Mutating a helical minibinder against ribosomal protein mL49

The surface that this binder covers is mostly strands and adjoining loops, with exposed aromatic rings, a pair of arginines and a mixture of other polar and aliphatic side chains. It belongs to large ribosomal subunit protein mL49 from Mucoromycotina.

Target sequence: MLRSLTLLARRSYTTANNAPSYFVSRTSNNGIPVYTDFKNGGTQHLTIIRRIEGDAEALKNEIVALFPDAPSNFARVNPVNNHIILKGIHMNEIKEWLIQKGF

The 83-residue minibinder lays two helices across that surface and starts as: SSARARRRHRRKMRRYNRRKRAFDRWKRRMERRLARLKKAGTKKSKKLYKQQLEYYEDAEFQGNAMFNQEMSLLQYELYLLNQ

Backbone model:
Amino acid sequence: MLRSLTLLARRSYTTANNAPSYFVSRTSNNGIPVYTDFKNGGTQHLTIIRRIEGDAEALKNEIVALFPDAPSNFARVNPVNNHIILKGIHMNEIKEWLIQKGF
Amino acid sequence: SSARARRRHRRKMRRYNRRKRAFDRWKRRMERRLARLKKAGTKKSKKLYKQQLEYYEDAEFQGNAMFNQEMSLLQYELYLLNQ
């Protein structure tokens, strides 16, 4: 695919005045690395964003801005694996937003 | 019949929860390994961290997909029982 994540995302990523300090790489199946995790026997839902290189806190802050009514504990970064964890089911919204960002 | 079906469903849920807890424990073990590699800070340990993170993310993705499919089936079964 000539519109591969590497070519398009890197050019889009580098053209902003405020170039992002992070990059999200696609999976080996060319998928956006966002999924749902069922916790507490299925009564708790998390949205996980993976394959983040660089400043995951910056990415988290941009994502949190998409949800102005969300509670203060809506999102966090796990510094060990550089994953972003969101409360609730937001996989499709986040995938679409990441595609629009050029990833 | 309905009571028997509901008991079977509860047993399936308990088995799912047991297996999911084991999977989540495996994730925590892997995260501890990653944390040790990240803390070491050498060029060799940074390379190994990236390799182990790649492995972890792929294995975790596959396991999560399996558990998500199973949870969806269990939730649909409960929906049918509640009709």

Nothing here has been tested at the bench, so the structures and all effects on binding are computational predictions. Each variant is compared with the parent sequence, meaning the best design up to that point. Residues belong to the binder unless assigned to the target.

1. E57->D, in helix 2, is predicted to improve binding and enters the parent sequence. The glutamate lies against target R51 and hydrogen-bonds to its backbone. The shorter aspartate instead engages target R50 through a salt bridge and a backbone hydrogen bond, while keeping the bond to target H83. Since the charge is unchanged, the gain probably reflects a better fit.

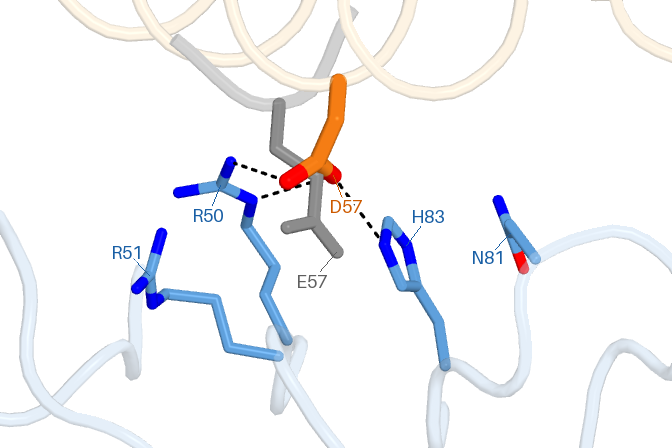
E57->D beside target R50, R51 and H83, with the old side chain gray, the new one orange and target residues blue. Here and below, any dashes link polar atoms that lie close in one sampled model; the description keeps to bonds found in a majority of the models.

2. E60->D/N64->S, which shortens two helix 2 side chains, is disfavored by the calculation. Both positions still contact target Y35, but serine lacks the asparagine's hydrogen bond to the backbone of target T36, and D57 loses its salt bridge to target R50. Reduced reach may matter, though neither mutation can be singled out.

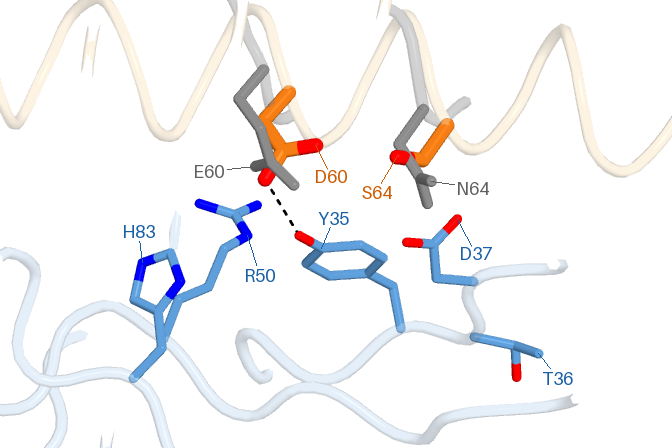
E60->D/N64->S with target Y35, T36 and R50.

3. F61->D, in helix 2, leaves predicted binding about the same, and the parent sequence stands. Phenylalanine rests on target R50, whereas aspartate pairs with target R50 and R51 and hydrogen-bonds to target Y35. Losses elsewhere may cancel this attractive chemistry, as E60 and N64 give up their hydrogen bonds to target Y35 and T36.

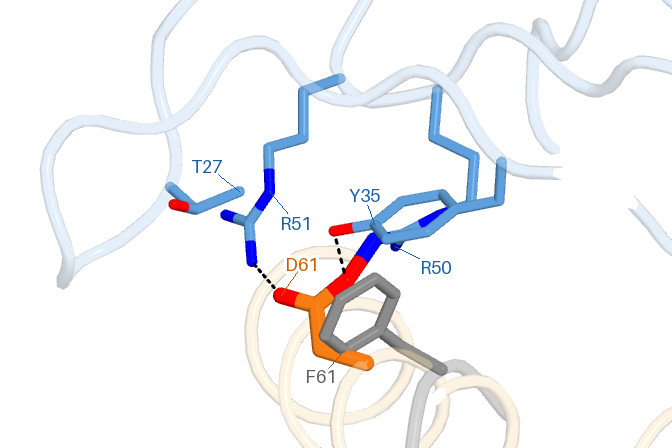
F61->D with target T27, Y35, R50 and R51.

4. The calculation favors E31->T/F61->D, and both mutations are carried forward. In helix 1, threonine trades the glutamate's hydrogen bond to target N78 for packing against target V80 and N81. D61 again engages target Y35 and both arginines, and also touches target T27. Because F61->D alone is neutral, T31 appears to make the difference in this background, perhaps because a small branched side chain suits the valine-bearing loop.

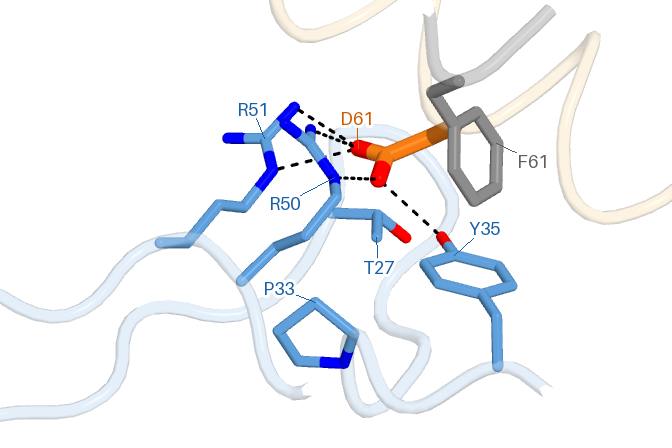
F61->D among target T27, P33, Y35, R50 and R51.

5. D58->E, in helix 2, is predicted to impair binding. Either acid makes a hydrogen bond to target S28 and a salt bridge to target R51, and N68 even gains contact with target T36. The contacts do not explain the penalty.

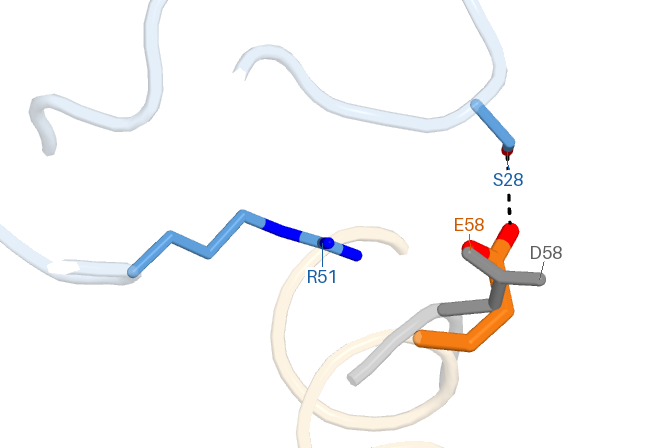
D58->E next to target S28 and R51.

6. E60->I/Q69->Y, both in helix 2, is strongly disfavored by the calculation. Isoleucine lies against target Y35 and R50 but cannot keep the glutamate's salt bridge to that arginine. Position 69 has no stable target contact before or after. The binder shifts on the surface, and D58 and D61 lose hold of target S28 and Y35, respectively.

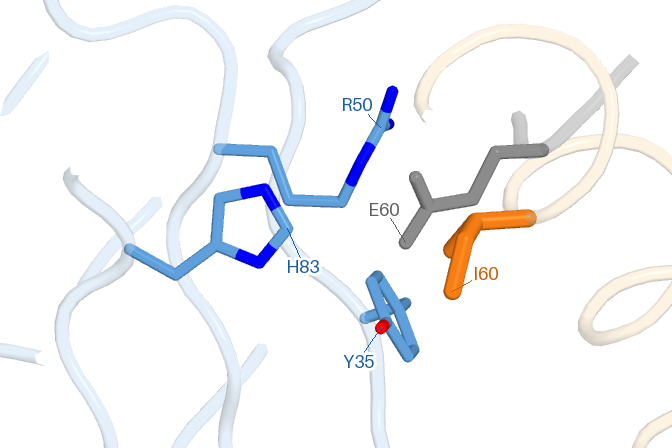
E60->I with target Y35, R50 and H83.

7. E60->I alone makes little difference to predicted binding and is not kept. The same local contacts change as in variant 6, so the salt bridge from position 60 to target R50 looks dispensable. The earlier large penalty therefore points to Q69->Y, at least alongside I60, although no direct contact accounts for it.

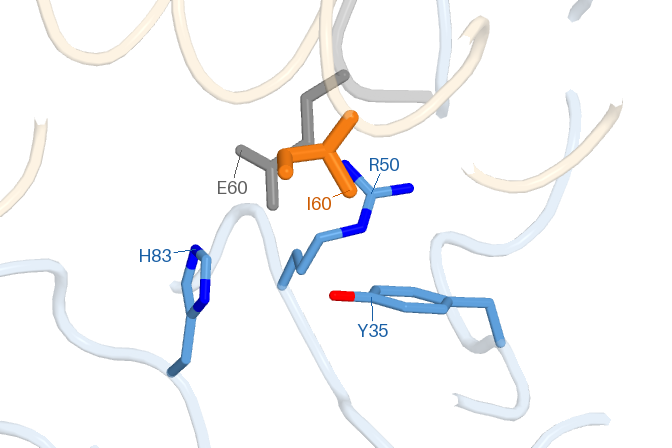
E60->I near target Y35, R50 and H83.

8. Y16->G/D24->V, in helix 1, is predicted to impair binding severely. In the parent sequence, Y16 only grazes target F38, while D24 pairs with target K39 close to the like-charged target D37. The variant cannot be placed reliably on the target. Glycine may destabilize the helix and valine cannot form the salt bridge, but their effects are not separable.

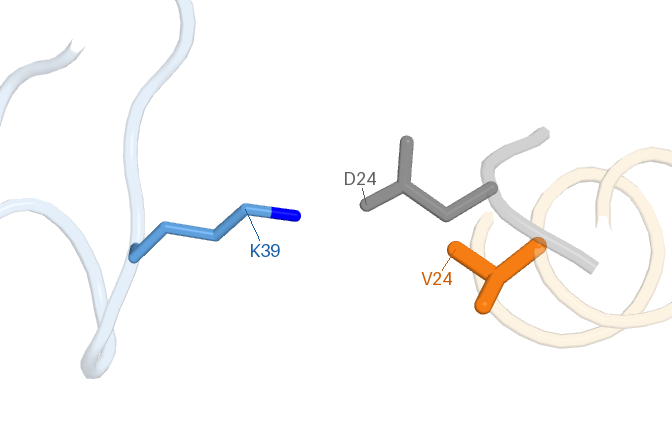
D24->V with target K39.

9. The calculation disfavors D61->N/Q75->W, both in helix 2. Neutral asparagine retains only a hydrogen bond to target R50, losing the salt bridges to both arginines and the contacts with target T27 and Y35. Tryptophan settles against target G42, which glutamine only brushes. The lost charge is a plausible cause, though the bulky ring may contribute.

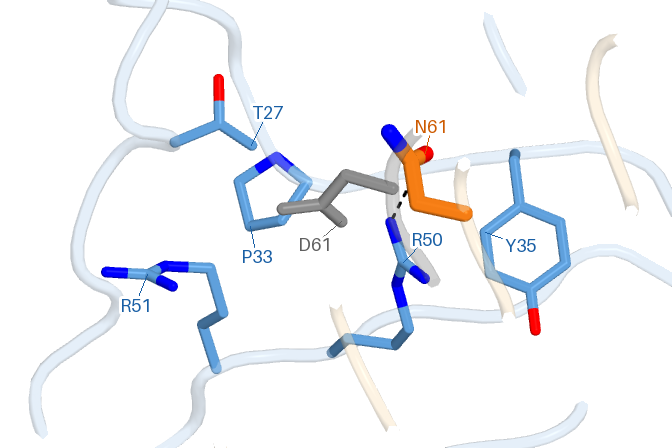
D61->N among target T27, Y35, R50 and R51.

10. K20->N, in helix 1, is predicted to impair binding greatly. Asparagine preserves the hydrogen bond to the backbone of target F38 and removes a positive charge near target K39, but gives up the salt bridge to target D37. With no other mutation present, that ion pair is the likeliest reason the lysine matters.

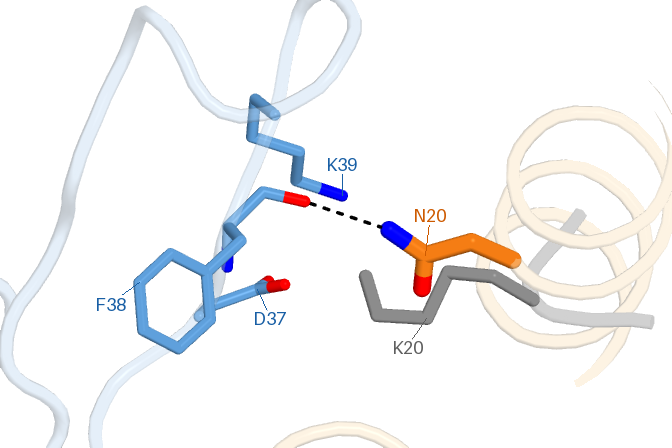
K20->N beside target D37, F38 and K39.

11. K38->L/D57->Q is disfavored by the calculation. In helix 1, K38 has no persistent target contact, and leucine scarcely reaches target V80. Glutamine keeps the backbone hydrogen bond to target R50 and the packing against target R51, but loses the salt bridge to the former. D58 also releases target S28. Either mutation could be responsible.

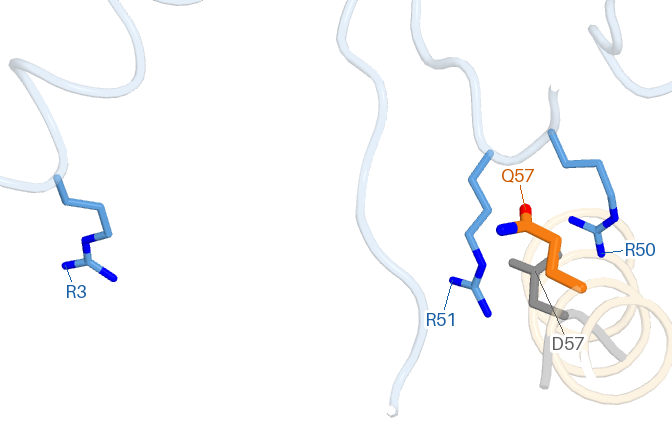
D57->Q with target R3, R50 and R51.

12. With D57->P, predicted binding is essentially unchanged, and aspartate stays. Proline keeps only the backbone hydrogen bond to target R50, while N68 gains contact with target T36, which may compensate. The salt bridge at position 57 thus seems nonessential. Compactness may count for more, since the variants with longer glutamate or glutamine fare worse.

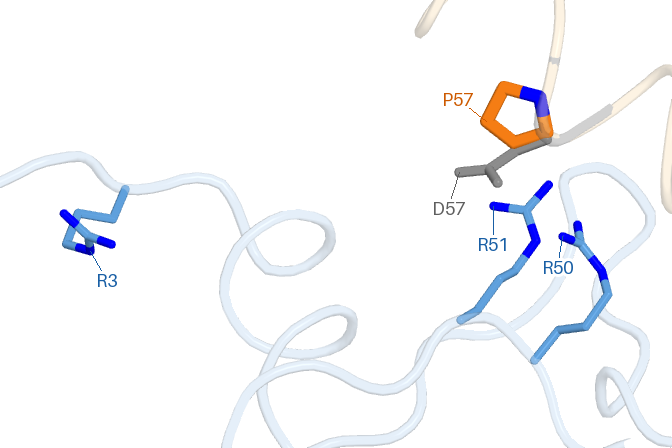
D57->P with target R3, R50 and R51.

13. A22->R/T31->E, in helix 1, is predicted to impair binding. Neither residue at position 22 holds a target contact. Glutamate regains its hydrogen bond to target N78 and still touches target V80, but lacks threonine's packing against target N81. This agrees with the preference for threonine in variant 4, although R22 may share the cost.

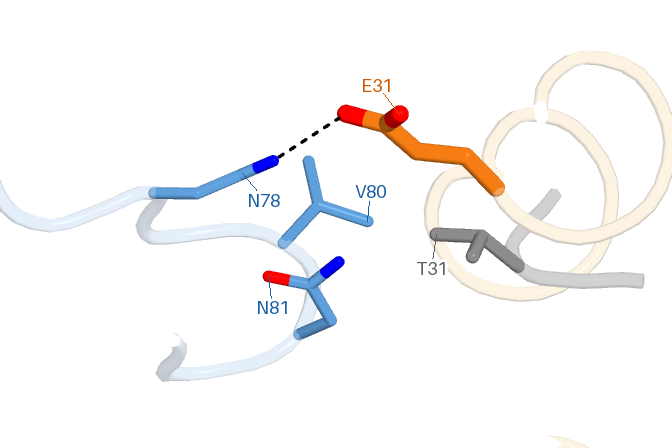
T31->E beside target N78, V80 and N81.

14. The calculation heavily disfavors D61->R/Q75->M. No trustworthy arrangement of the complex emerges, so the new contacts are unknown. Arginine replaces an acid paired with target R50 and R51, making repulsion a likely explanation. An effect of methionine at the marginal position 75 cannot be excluded.

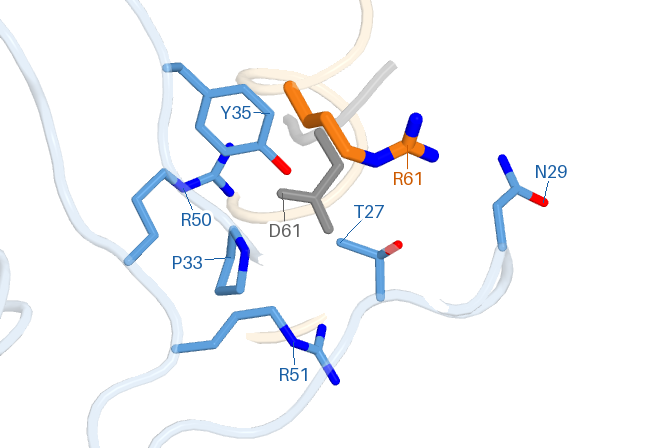
D61->R with target T27, Y35, R50 and R51.

15. Q75->I is about neutral in the calculation and is not adopted. Isoleucine packs against target F38, where glutamine only skims target F38, G42 and H45. This added hydrophobic contact near the end of helix 2 appears to be worth little.

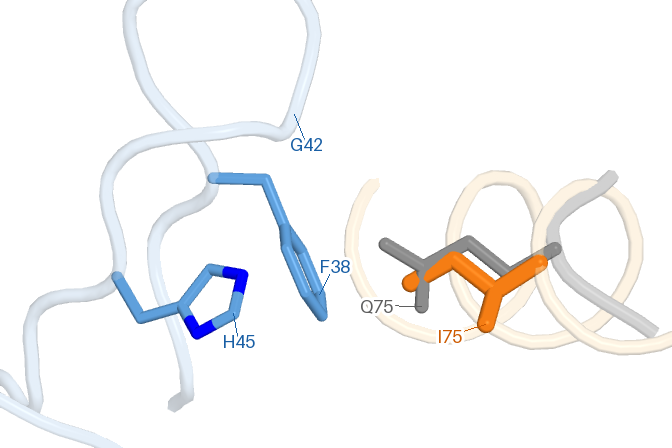
Q75->I near target F38, G42 and H45.

16. N64->Y/A65->E, in helix 2, is predicted to improve binding, and both mutations are kept. Asparagine touches only target Y35, whereas tyrosine spreads across target Y35, D37, I48 and R50. Glutamate also leans on target Y35, which alanine hardly reaches. N68 gains a hydrogen bond to the backbone of target T36, while D57 loses its backbone bond to target R50. Fuller coverage of the strands probably explains the gain, but the credit belongs to the pair.

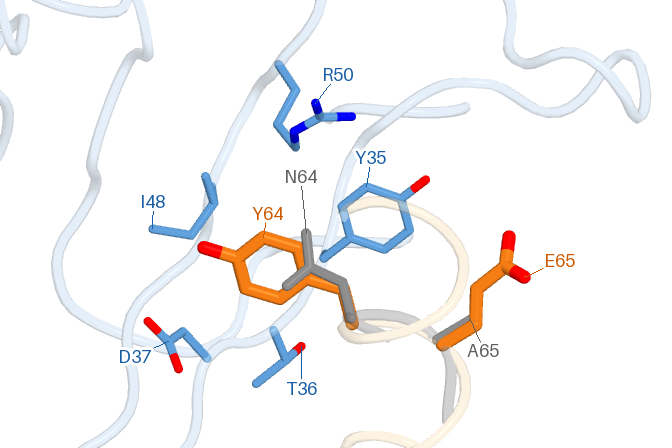
N64->Y/A65->E with target Y35, T36, D37, I48 and R50.

The best design overall is variant 16, which carries E31->T/E57->D/F61->D/N64->Y/A65->E. It is predicted to bind far better than the starting design, and its interface is modelled with confidence.

Final sequence: SSARARRRHRRKMRRYNRRKRAFDRWKRRMTRRLARLKKAGTKKSKKLYKQQLEYYDDAEDQGYEMFNQEMSLLQYELYLLNQ

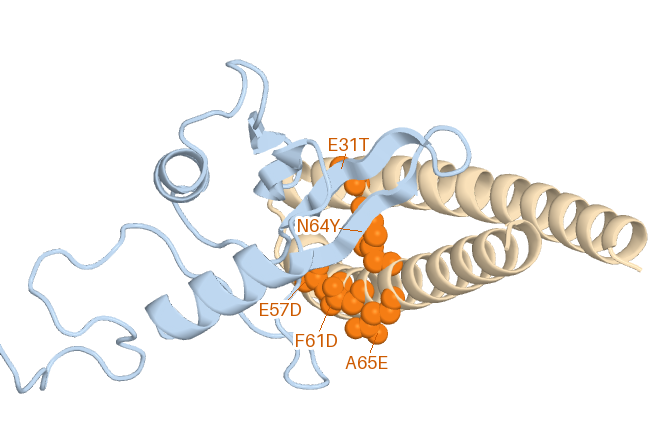
The final complex, with the target pale blue, the binder pale orange and side chains that differ from the start as orange spheres.

For this target, the predictions favor an acidic face on helix 2, with D57, D58, E60 and D61 meeting target R50 and R51. These positions are not equivalent. Position 57 seems to suit a compact residue, 58 prefers aspartate to glutamate, and 60 tolerates isoleucine. Aspartate at 61 is neutral when introduced alone, but both double mutants that replace it are disfavored. Further along, Y64 and E65 are favored together over target Y35, while N68 meets target T36 and M71 rests on target F38.

On helix 1, the predictions favor lysine at 20, opposite target D37, and threonine at 31, against target V80, with D24 retained beside target K39. The clearest change to avoid is giving up the K20 salt bridge. Double mutants also warn against a positive charge at 61, tyrosine at 69, and glycine at 16 combined with valine at 24.